The target is a DNA methyltransferase from Bacillales.

Target sequence: MDEELRESILGALEQVIDPELGIDIVNLGLVYDLDLDDSGKCTVTMTLTAMGCPLAGVIVDQVQTALRDLPEVKETEVNIVWNPPWSKDRLSRYAKIALGIS

Starting nanobody, numbered sequentially along the chain: ELQLVESGGGLVQAGGSLTVSCAASGRTFRYKSMGWSRQAPGKERELVAGIPNGFSTEYADSVKGRFTISRDNAKNTLYLQMNSLKPEDTAMYYCAAAKRGYGLLLELDGYHYWGQGTQVTVSG

Computed backbone of the complex, before any changes:
Amino acid sequence: MDEELRESILGALEQVIDPELGIDIVNLGLVYDLDLDDSGKCTVTMTLTAMGCPLAGVIVDQVQTALRDLPEVKETEVNIVWNPPWSKDRLSRYAKIALGIS
Amino acid sequence: ELQLVESGGGLVQAGGSLTVSCAASGRTFRYKSMGWSRQAPGKERELVAGIPNGFSTEYADSVKGRFTISRDNAKNTLYLQMNSLKPEDTAMYYCAAAKRGYGLLLELDGYHYWGQGTQVTVSG
């Protein structure tokens, strides 16, 4: 996957807001990996801030919706993982300021 | 790779208005935060306006109420409308793009892609 396409996928994923924190899943550091195969299947490997989050399905649906506008993406699979566990160290500088964390 | 080309600079009298434009290449423009910076002779470059891929525009205090940033994602074009221009606004104006659609809009280190600039000169 070329860098311009990777940037487009990440840019689209910034539309997906974590409903508890009000910050997008990219700036929260929830996206661990992106893969796009030759058939146009995009696999988004990501985590959530807490195990057992009842809103996981909403976030998965929003990820799939966000990537539908990209012609290179024919299908989206969301892979929720718990290892490595998410921590505040994964927040972007923008997200730290928005959440009031130094 | 995203490339940025500014245009529309020129000479204008104090109190006047000018619009500068920035044409972007590639397919990633609509996903990126965009900004306008300026650099006057002997001064450090400063961000004056920023616009995310959403709606929350930001302005430096020195230009609030006089400058308006906008974008047209269909044309891959960023604009800066400058009104009530002052001699202090004389500078080279640079278009900038972040890697992401959200970020710190008025900080130089938030931007990865830069144009070559367009000169705006305000005579008193």

All structures and binding outcomes here are computed, with no measured affinities behind them.

## Step 1: position 102

We begin in the binder's CDR3 loop with Y to A at position 102. The starting design has no reliable placement on the target, so we cannot say what the tyrosine touches. Predicted binding stays about the same, and the start remains the current lead. The alanine variant does settle into place, lying against target Y94 and hydrogen bonding through its backbone to target E14, but that brings no clear advantage.

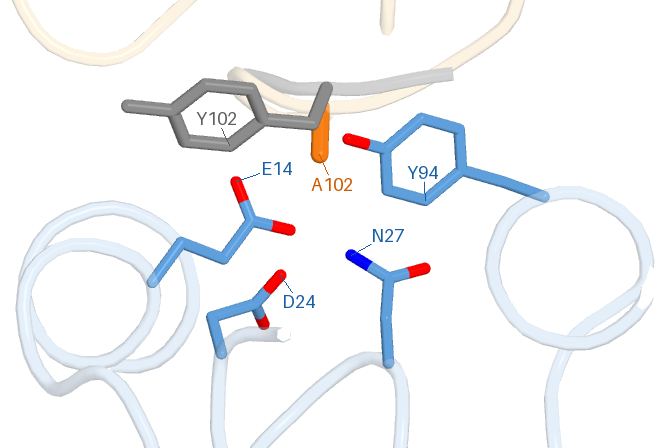
Y to A at position 102, with the old side chain in gray, the new one in orange, and target E14, D24, N27 and Y94 in blue. In every panel, a dashed line is a polar contact in that particular model; the description keeps to bonds found in a majority of the models.

## Step 2: position 102

Now take the same unplaced tyrosine and try Y to R at position 102. This design is predicted to bind better and becomes the current lead. The arginine rests against target E14 and Y94. Its reach, and its positive charge beside an acidic residue, may offer something that alanine cannot.

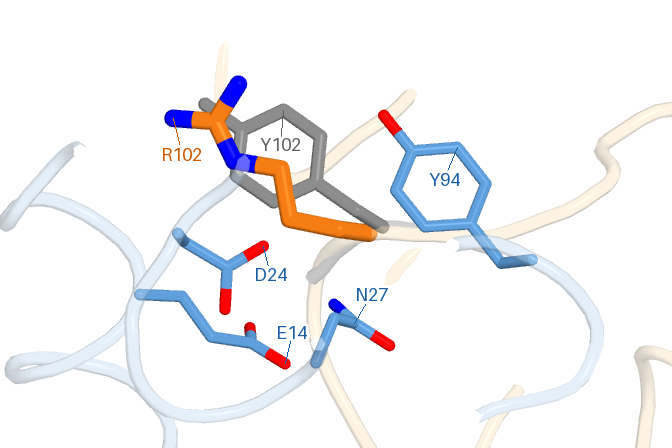
Y to R at position 102, with target E14, D24, N27 and Y94.

## Step 3: positions 107 and 109

Two CDR3 replacements come together: E to W at position 107 and D to E at position 109. Both original residues form salt bridges with target R93. The pair is expected to hurt, and we leave it behind. The binder no longer has a dependable placement. Trading an acid for a bulky ring near R93 is a plausible cause, but we cannot separate the two changes.

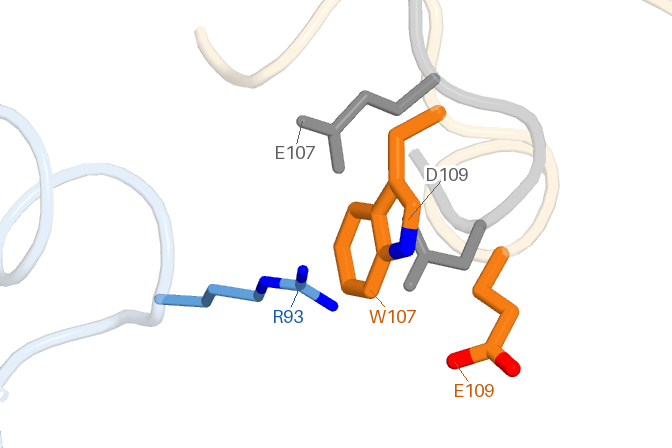
E to W at position 107 and D to E at position 109, with target R93.

## Step 4: positions 53 and 109

Here D to E at position 109 comes with N to Y at position 53, in CDR2. Binder D109 pairs with target R93, while N53 only grazes target G11 and E14. The variant is predicted to bind worse, so the current lead stands.

Yet E109 keeps the salt bridge, Y53 leans on target Q15 and hydrogen bonds to it, and binder R100 and R102 gain polar contacts with target E14. These contacts do not explain the loss.

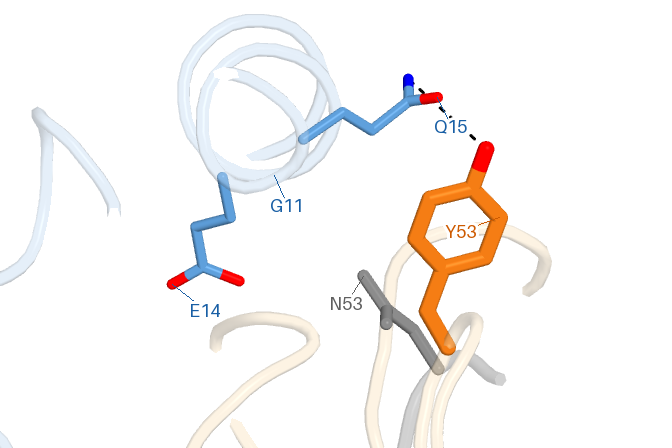
N to Y at position 53, with target G11, E14 and Q15.

## Step 5: position 101

Next is G to K at position 101, where the CDR3 backbone hydrogen bonds to target E14. The replacement is predicted to impair binding severely and is dropped. No trustworthy arrangement of the complex remains. With the backbone so close to the target, there is probably no room for a long side chain.

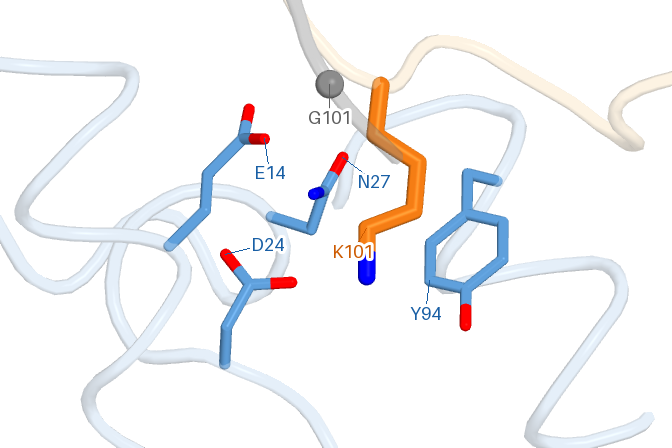
G to K at position 101, with target E14, D24, N27 and Y94.

## Step 6: position 110

Further along CDR3, G to E at position 110 replaces a residue with no lasting target contact. The result is predicted to bind more tightly, and we carry it forward. E110 joins binder D109 in forming a salt bridge with target R93, and this charge pairing likely contributes.

Elsewhere, binder K32 and Y113 take over from R100 in bonding to target E7, and binder R102 hydrogen bonds to the backbone of target E14.

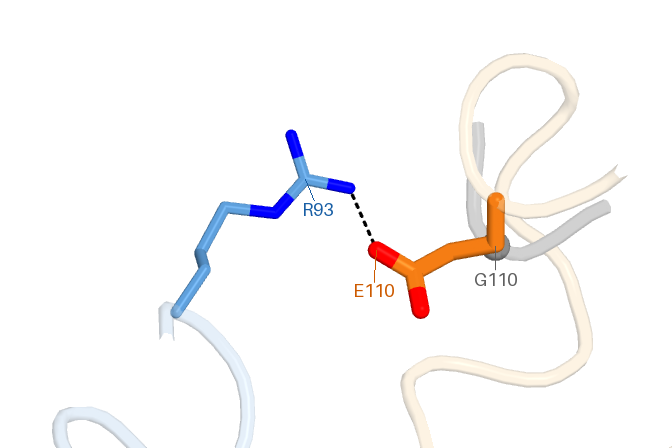
G to E at position 110, with target R93.

## Step 7: positions 53 and 101

This step combines N to Y at position 53 with G to A at position 101. The asparagine brushes target G11 and E14, and the glycine backbone bonds to E14. Predicted binding hardly moves, so neither is kept. Y53 finds no stable partner, while A101 preserves the backbone bond and nestles against target G11 and E14. A methyl group apparently fits where lysine does not.

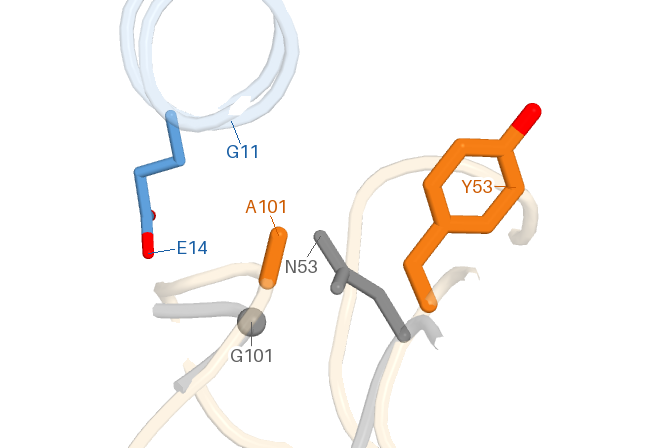
G to A at position 101 and N to Y at position 53, with target G11 and E14.

## Step 8: positions 100 and 102

Consider R to Y at position 100 with R to G at position 102. In CDR3, R100 lies against target L10 and E14, while R102 touches target Y94 and bonds to the E14 backbone. The pair is expected neither to help nor to hurt, and the current lead stays. Y100 holds on to L10, and G102 makes no lasting contact. Neither arginine seems indispensable here, though one change could be offsetting the other.

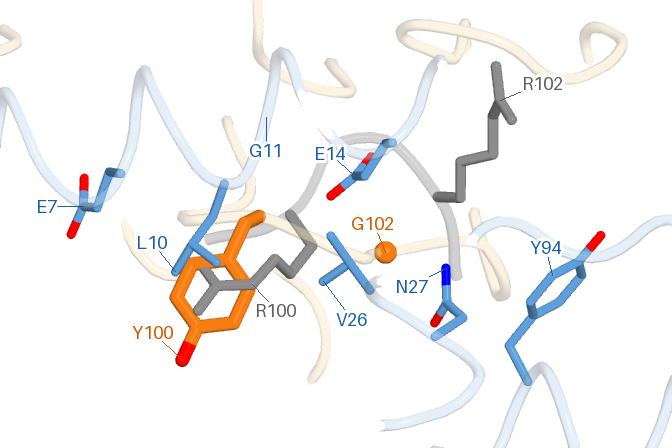
R to Y at position 100 and R to G at position 102, with target residues including L10, E14 and Y94.

## Step 9: positions 101 and 104

Staying in CDR3, we try G to H at position 101 and L to D at position 104. The glycine has its backbone bond to target E14, and the leucine sits against R93, Y94 and I97 on a target helix. This design is predicted to bind far more weakly and is set aside. It cannot be placed reliably. Histidine may crowd the interface, and aspartate may suit a greasy contact poorly; either or both could be responsible.

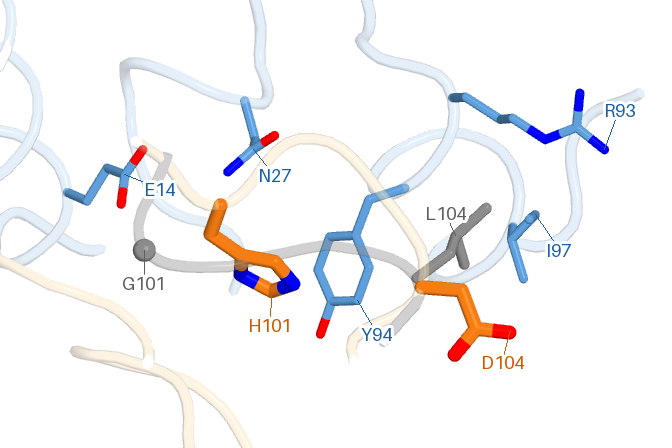
G to H at position 101 and L to D at position 104, with target E14, N27, R93, Y94 and I97.

## Step 10: position 103

What about G to L at position 103, a CDR3 residue that just skims target Y94? It is expected to hurt, so the glycine stays. Leucine makes no more of Y94, although binder R102 gains contacts with target D24 and N27. Perhaps the loop, with its present sequence, needs the flexibility of glycine.

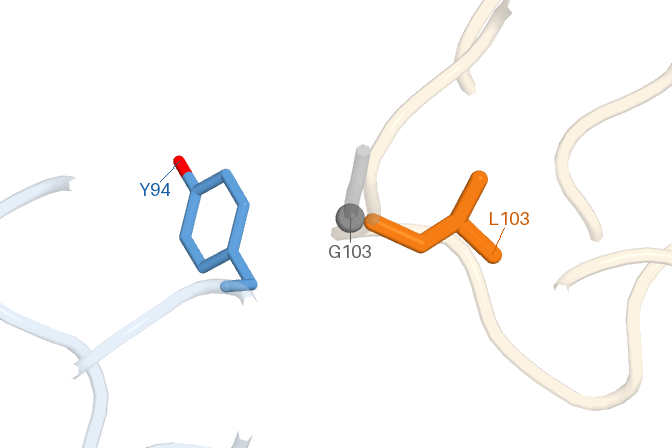
G to L at position 103, with target Y94.

## Step 11: position 103

G to R at position 103 replaces that same glycine at the edge of target Y94. The variant is predicted to bind much worse and is discarded. Arginine, too, scarcely reaches Y94. Binder K32 and Y113 lose their bonds to target E7, while binder R100 pairs with E7 and R102 meets target D24. The damage may therefore be indirect, through a rearranged loop.

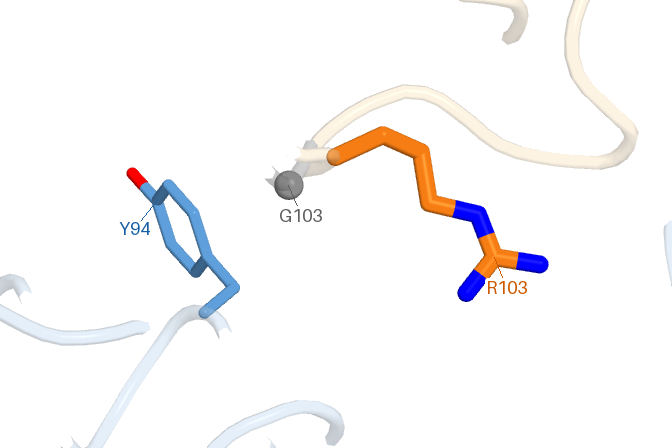
G to R at position 103, with target Y94.

## Step 12: position 53

Back in CDR2, we make N to K at position 53, where asparagine lightly touches target G11 and E14. This is predicted to impair binding, and we keep the asparagine. Lysine hydrogen bonds to the G11 backbone, and binder R100 shifts from target L10 to V26. One possibility is that the new bond does not repay the cost of drawing a charge out of water.

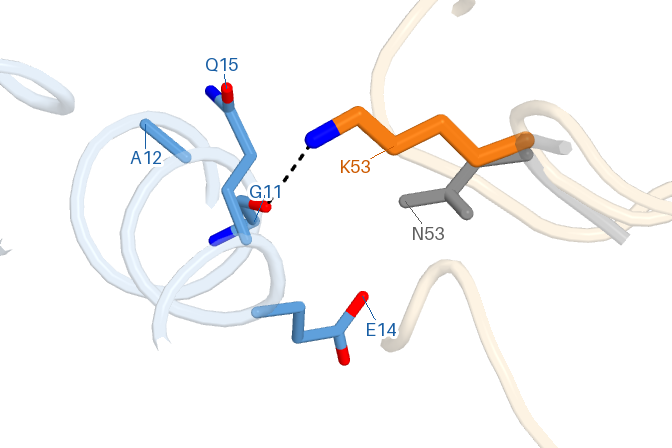
N to K at position 53, with target G11, A12, E14 and Q15.

## Step 13: positions 32 and 107

Now come K to I at position 32, in CDR1, and E to L at position 107. The lysine forms a salt bridge with target E7, while the glutamate by now only grazes target R93. The design is predicted to bind more weakly, and neither replacement is retained.

I32 loses hold of E7, and L107 remains marginal. Binder R27, Y31 and Y113 also lose contacts, although R100 and R102 gain salt bridges with target E7 and D24. The missing lysine is the likelier cause, but it is not tested alone.

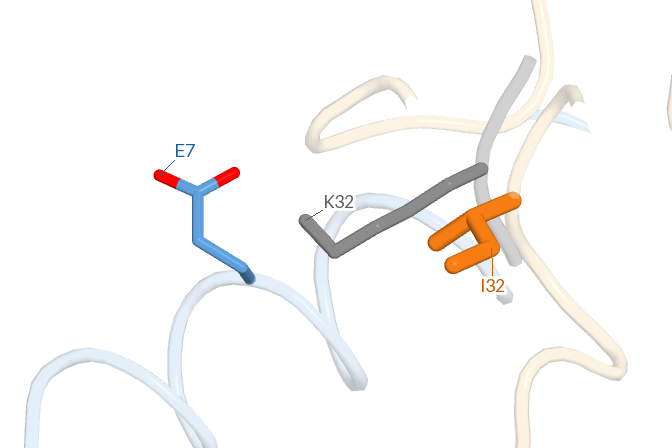
K to I at position 32, with target E7.

## Step 14: position 28

Also in CDR1, T to S at position 28 alters a residue resting against target E4. This is predicted to improve binding, giving us a new current lead. Serine still lies against E4 and now hydrogen bonds to it through both side chain and backbone. Shedding the methyl group probably allows better geometry for those bonds.

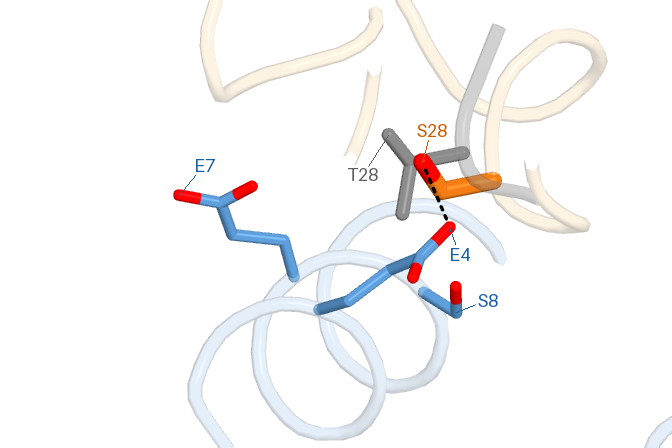
T to S at position 28, with target E4, E7 and S8.

## Step 15: positions 33 and 52

We pair S to A at position 33, in CDR1, with P to S at position 52, in CDR2. Neither original residue keeps contact with the target. Together the replacements are expected to help, and both go forward. The new residues make no steady contact either, but neighboring binder N53 gains a hydrogen bond to the backbone of target G11. That suggests a change in loop shape, which we cannot assign to either replacement alone.

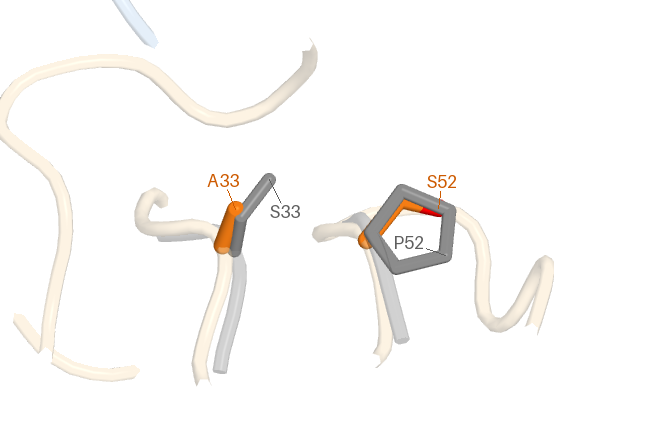
S to A at position 33 and P to S at position 52, with no target residue near enough to show.

## Step 16: positions 31 and 103

Take Y to N at position 31 with G to S at position 103. The CDR1 tyrosine spreads across target S8, G11, A12 and L70, and the glycine skims target Y94. The combination is predicted to bind worse, leaving the current lead in place.

N31 retains only G11, and S103 hardly engages Y94. Contacts also shift around target E4, E7 and E14, and binder N53 loses its bond to G11. Losing the broad aromatic surface plausibly matters, though position 103 may share the blame.

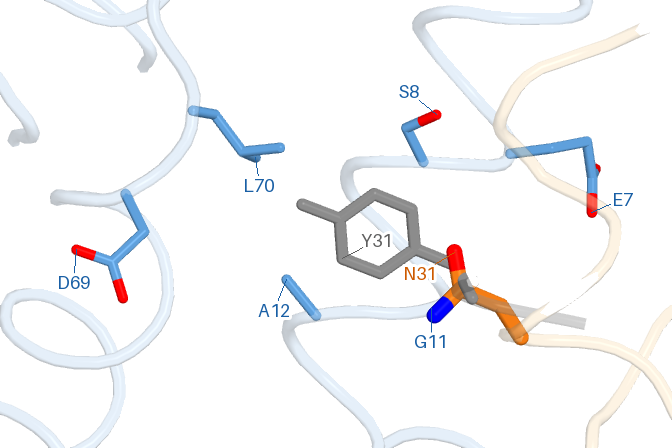
Y to N at position 31, with target residues including S8, G11, A12 and L70.

## Step 17: position 101

With G to R at position 101, we return to the glycine whose backbone bonds to target E14. The replacement is expected to hurt badly and is not adopted. The complex loses any dependable arrangement, as it does in the lysine and histidine variants. All of this fits a space too tight for large side chains.

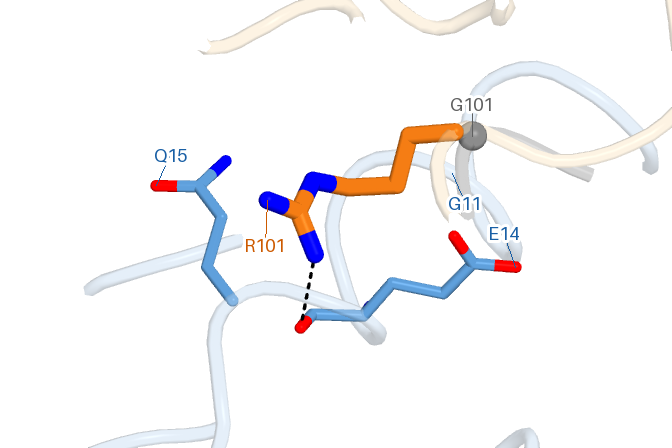
G to R at position 101, with target G11, E14 and Q15.

## Step 18: position 28

S to E at position 28 changes the serine that touches and hydrogen bonds to target E4. The variant is predicted to bind far more weakly, so serine stays. Glutamate still touches E4, but the hydrogen bonds give way to neighboring negative charges, which likely repel. Binder R27 loses its backbone bond to E4, and binder K32 and K99 let go of target E7 as R100 picks it up.

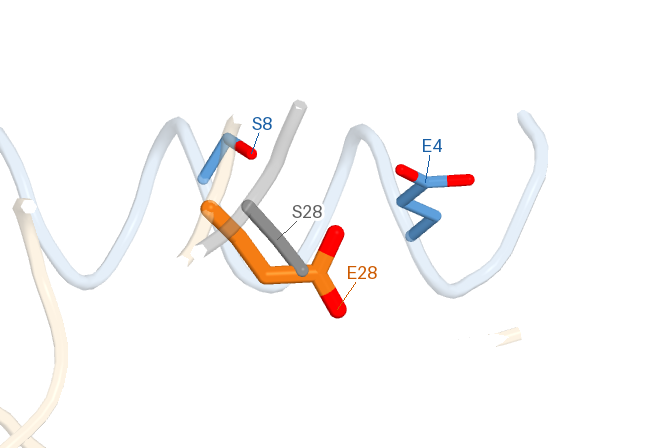
S to E at position 28, with target E4 and S8.

## Step 19: positions 100 and 103

In CDR3, R to G at position 100 accompanies G to L at position 103. The arginine now lies against target V26, and the glycine brushes target Y94. This design is predicted to bind more tightly and becomes the current lead.

G100 and L103 only graze target E14 and Y94, respectively, while the backbone of binder R102 gains a hydrogen bond to target N27. Recall that the leucine alone is predicted to hurt in step 10. Glycine at position 100 may restore flexibility to the loop, though the rest of the binder has also changed since then.

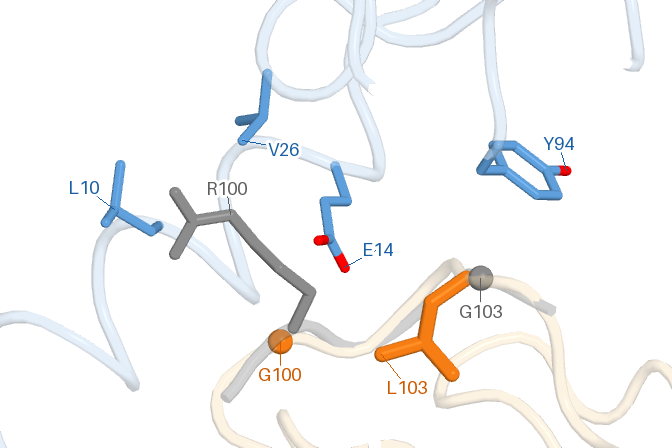
R to G at position 100 and G to L at position 103, with target L10, E14, V26 and Y94.

## What this target wants

The best design overall comes from step 19 and is predicted to bind far better than the start, with a confidently modelled interface. It carries the new residues S28, A33, S52, G100, R102, L103 and E110.

Final sequence: ELQLVESGGGLVQAGGSLTVSCAASGRSFRYKAMGWSRQAPGKERELVAGISNGFSTEYADSVKGRFTISRDNAKNTLYLQMNSLKPEDTAMYYCAAAKGGRLLLLELDEYHYWGQGTQVTVSG

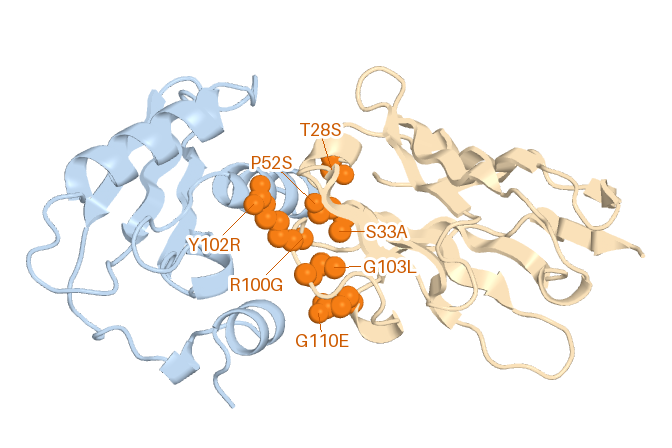
The whole final complex, with the target in pale blue, the binder in pale orange, and side chains that differ from the start as orange spheres.

The predictions favor a binder that meets the target's acidic residues with positive charges and hydrogen bonds. Binder R27 pairs with target D2 and E72, a small hydroxyl at position 28 bonds to target E4, and binder K32 and Y113 hold target E7. Binder N53, G101 and R102 gather around target E14. At target R93 the charges reverse, and the favored partners are acids at binder positions 109 and 110.

They also favor keeping the binder's aromatic Y31 over target S8, G11, A12 and L70, and its hydrophobic L104 against target R93, Y94 and I97, although both are only replaced alongside other changes.

They disfavor an acid at binder position 28, lysine at 53, large side chains at 101 and arginine at 103. Leucine at 103 is favored only in a design that also has glycine at 100, so judge those loop positions together.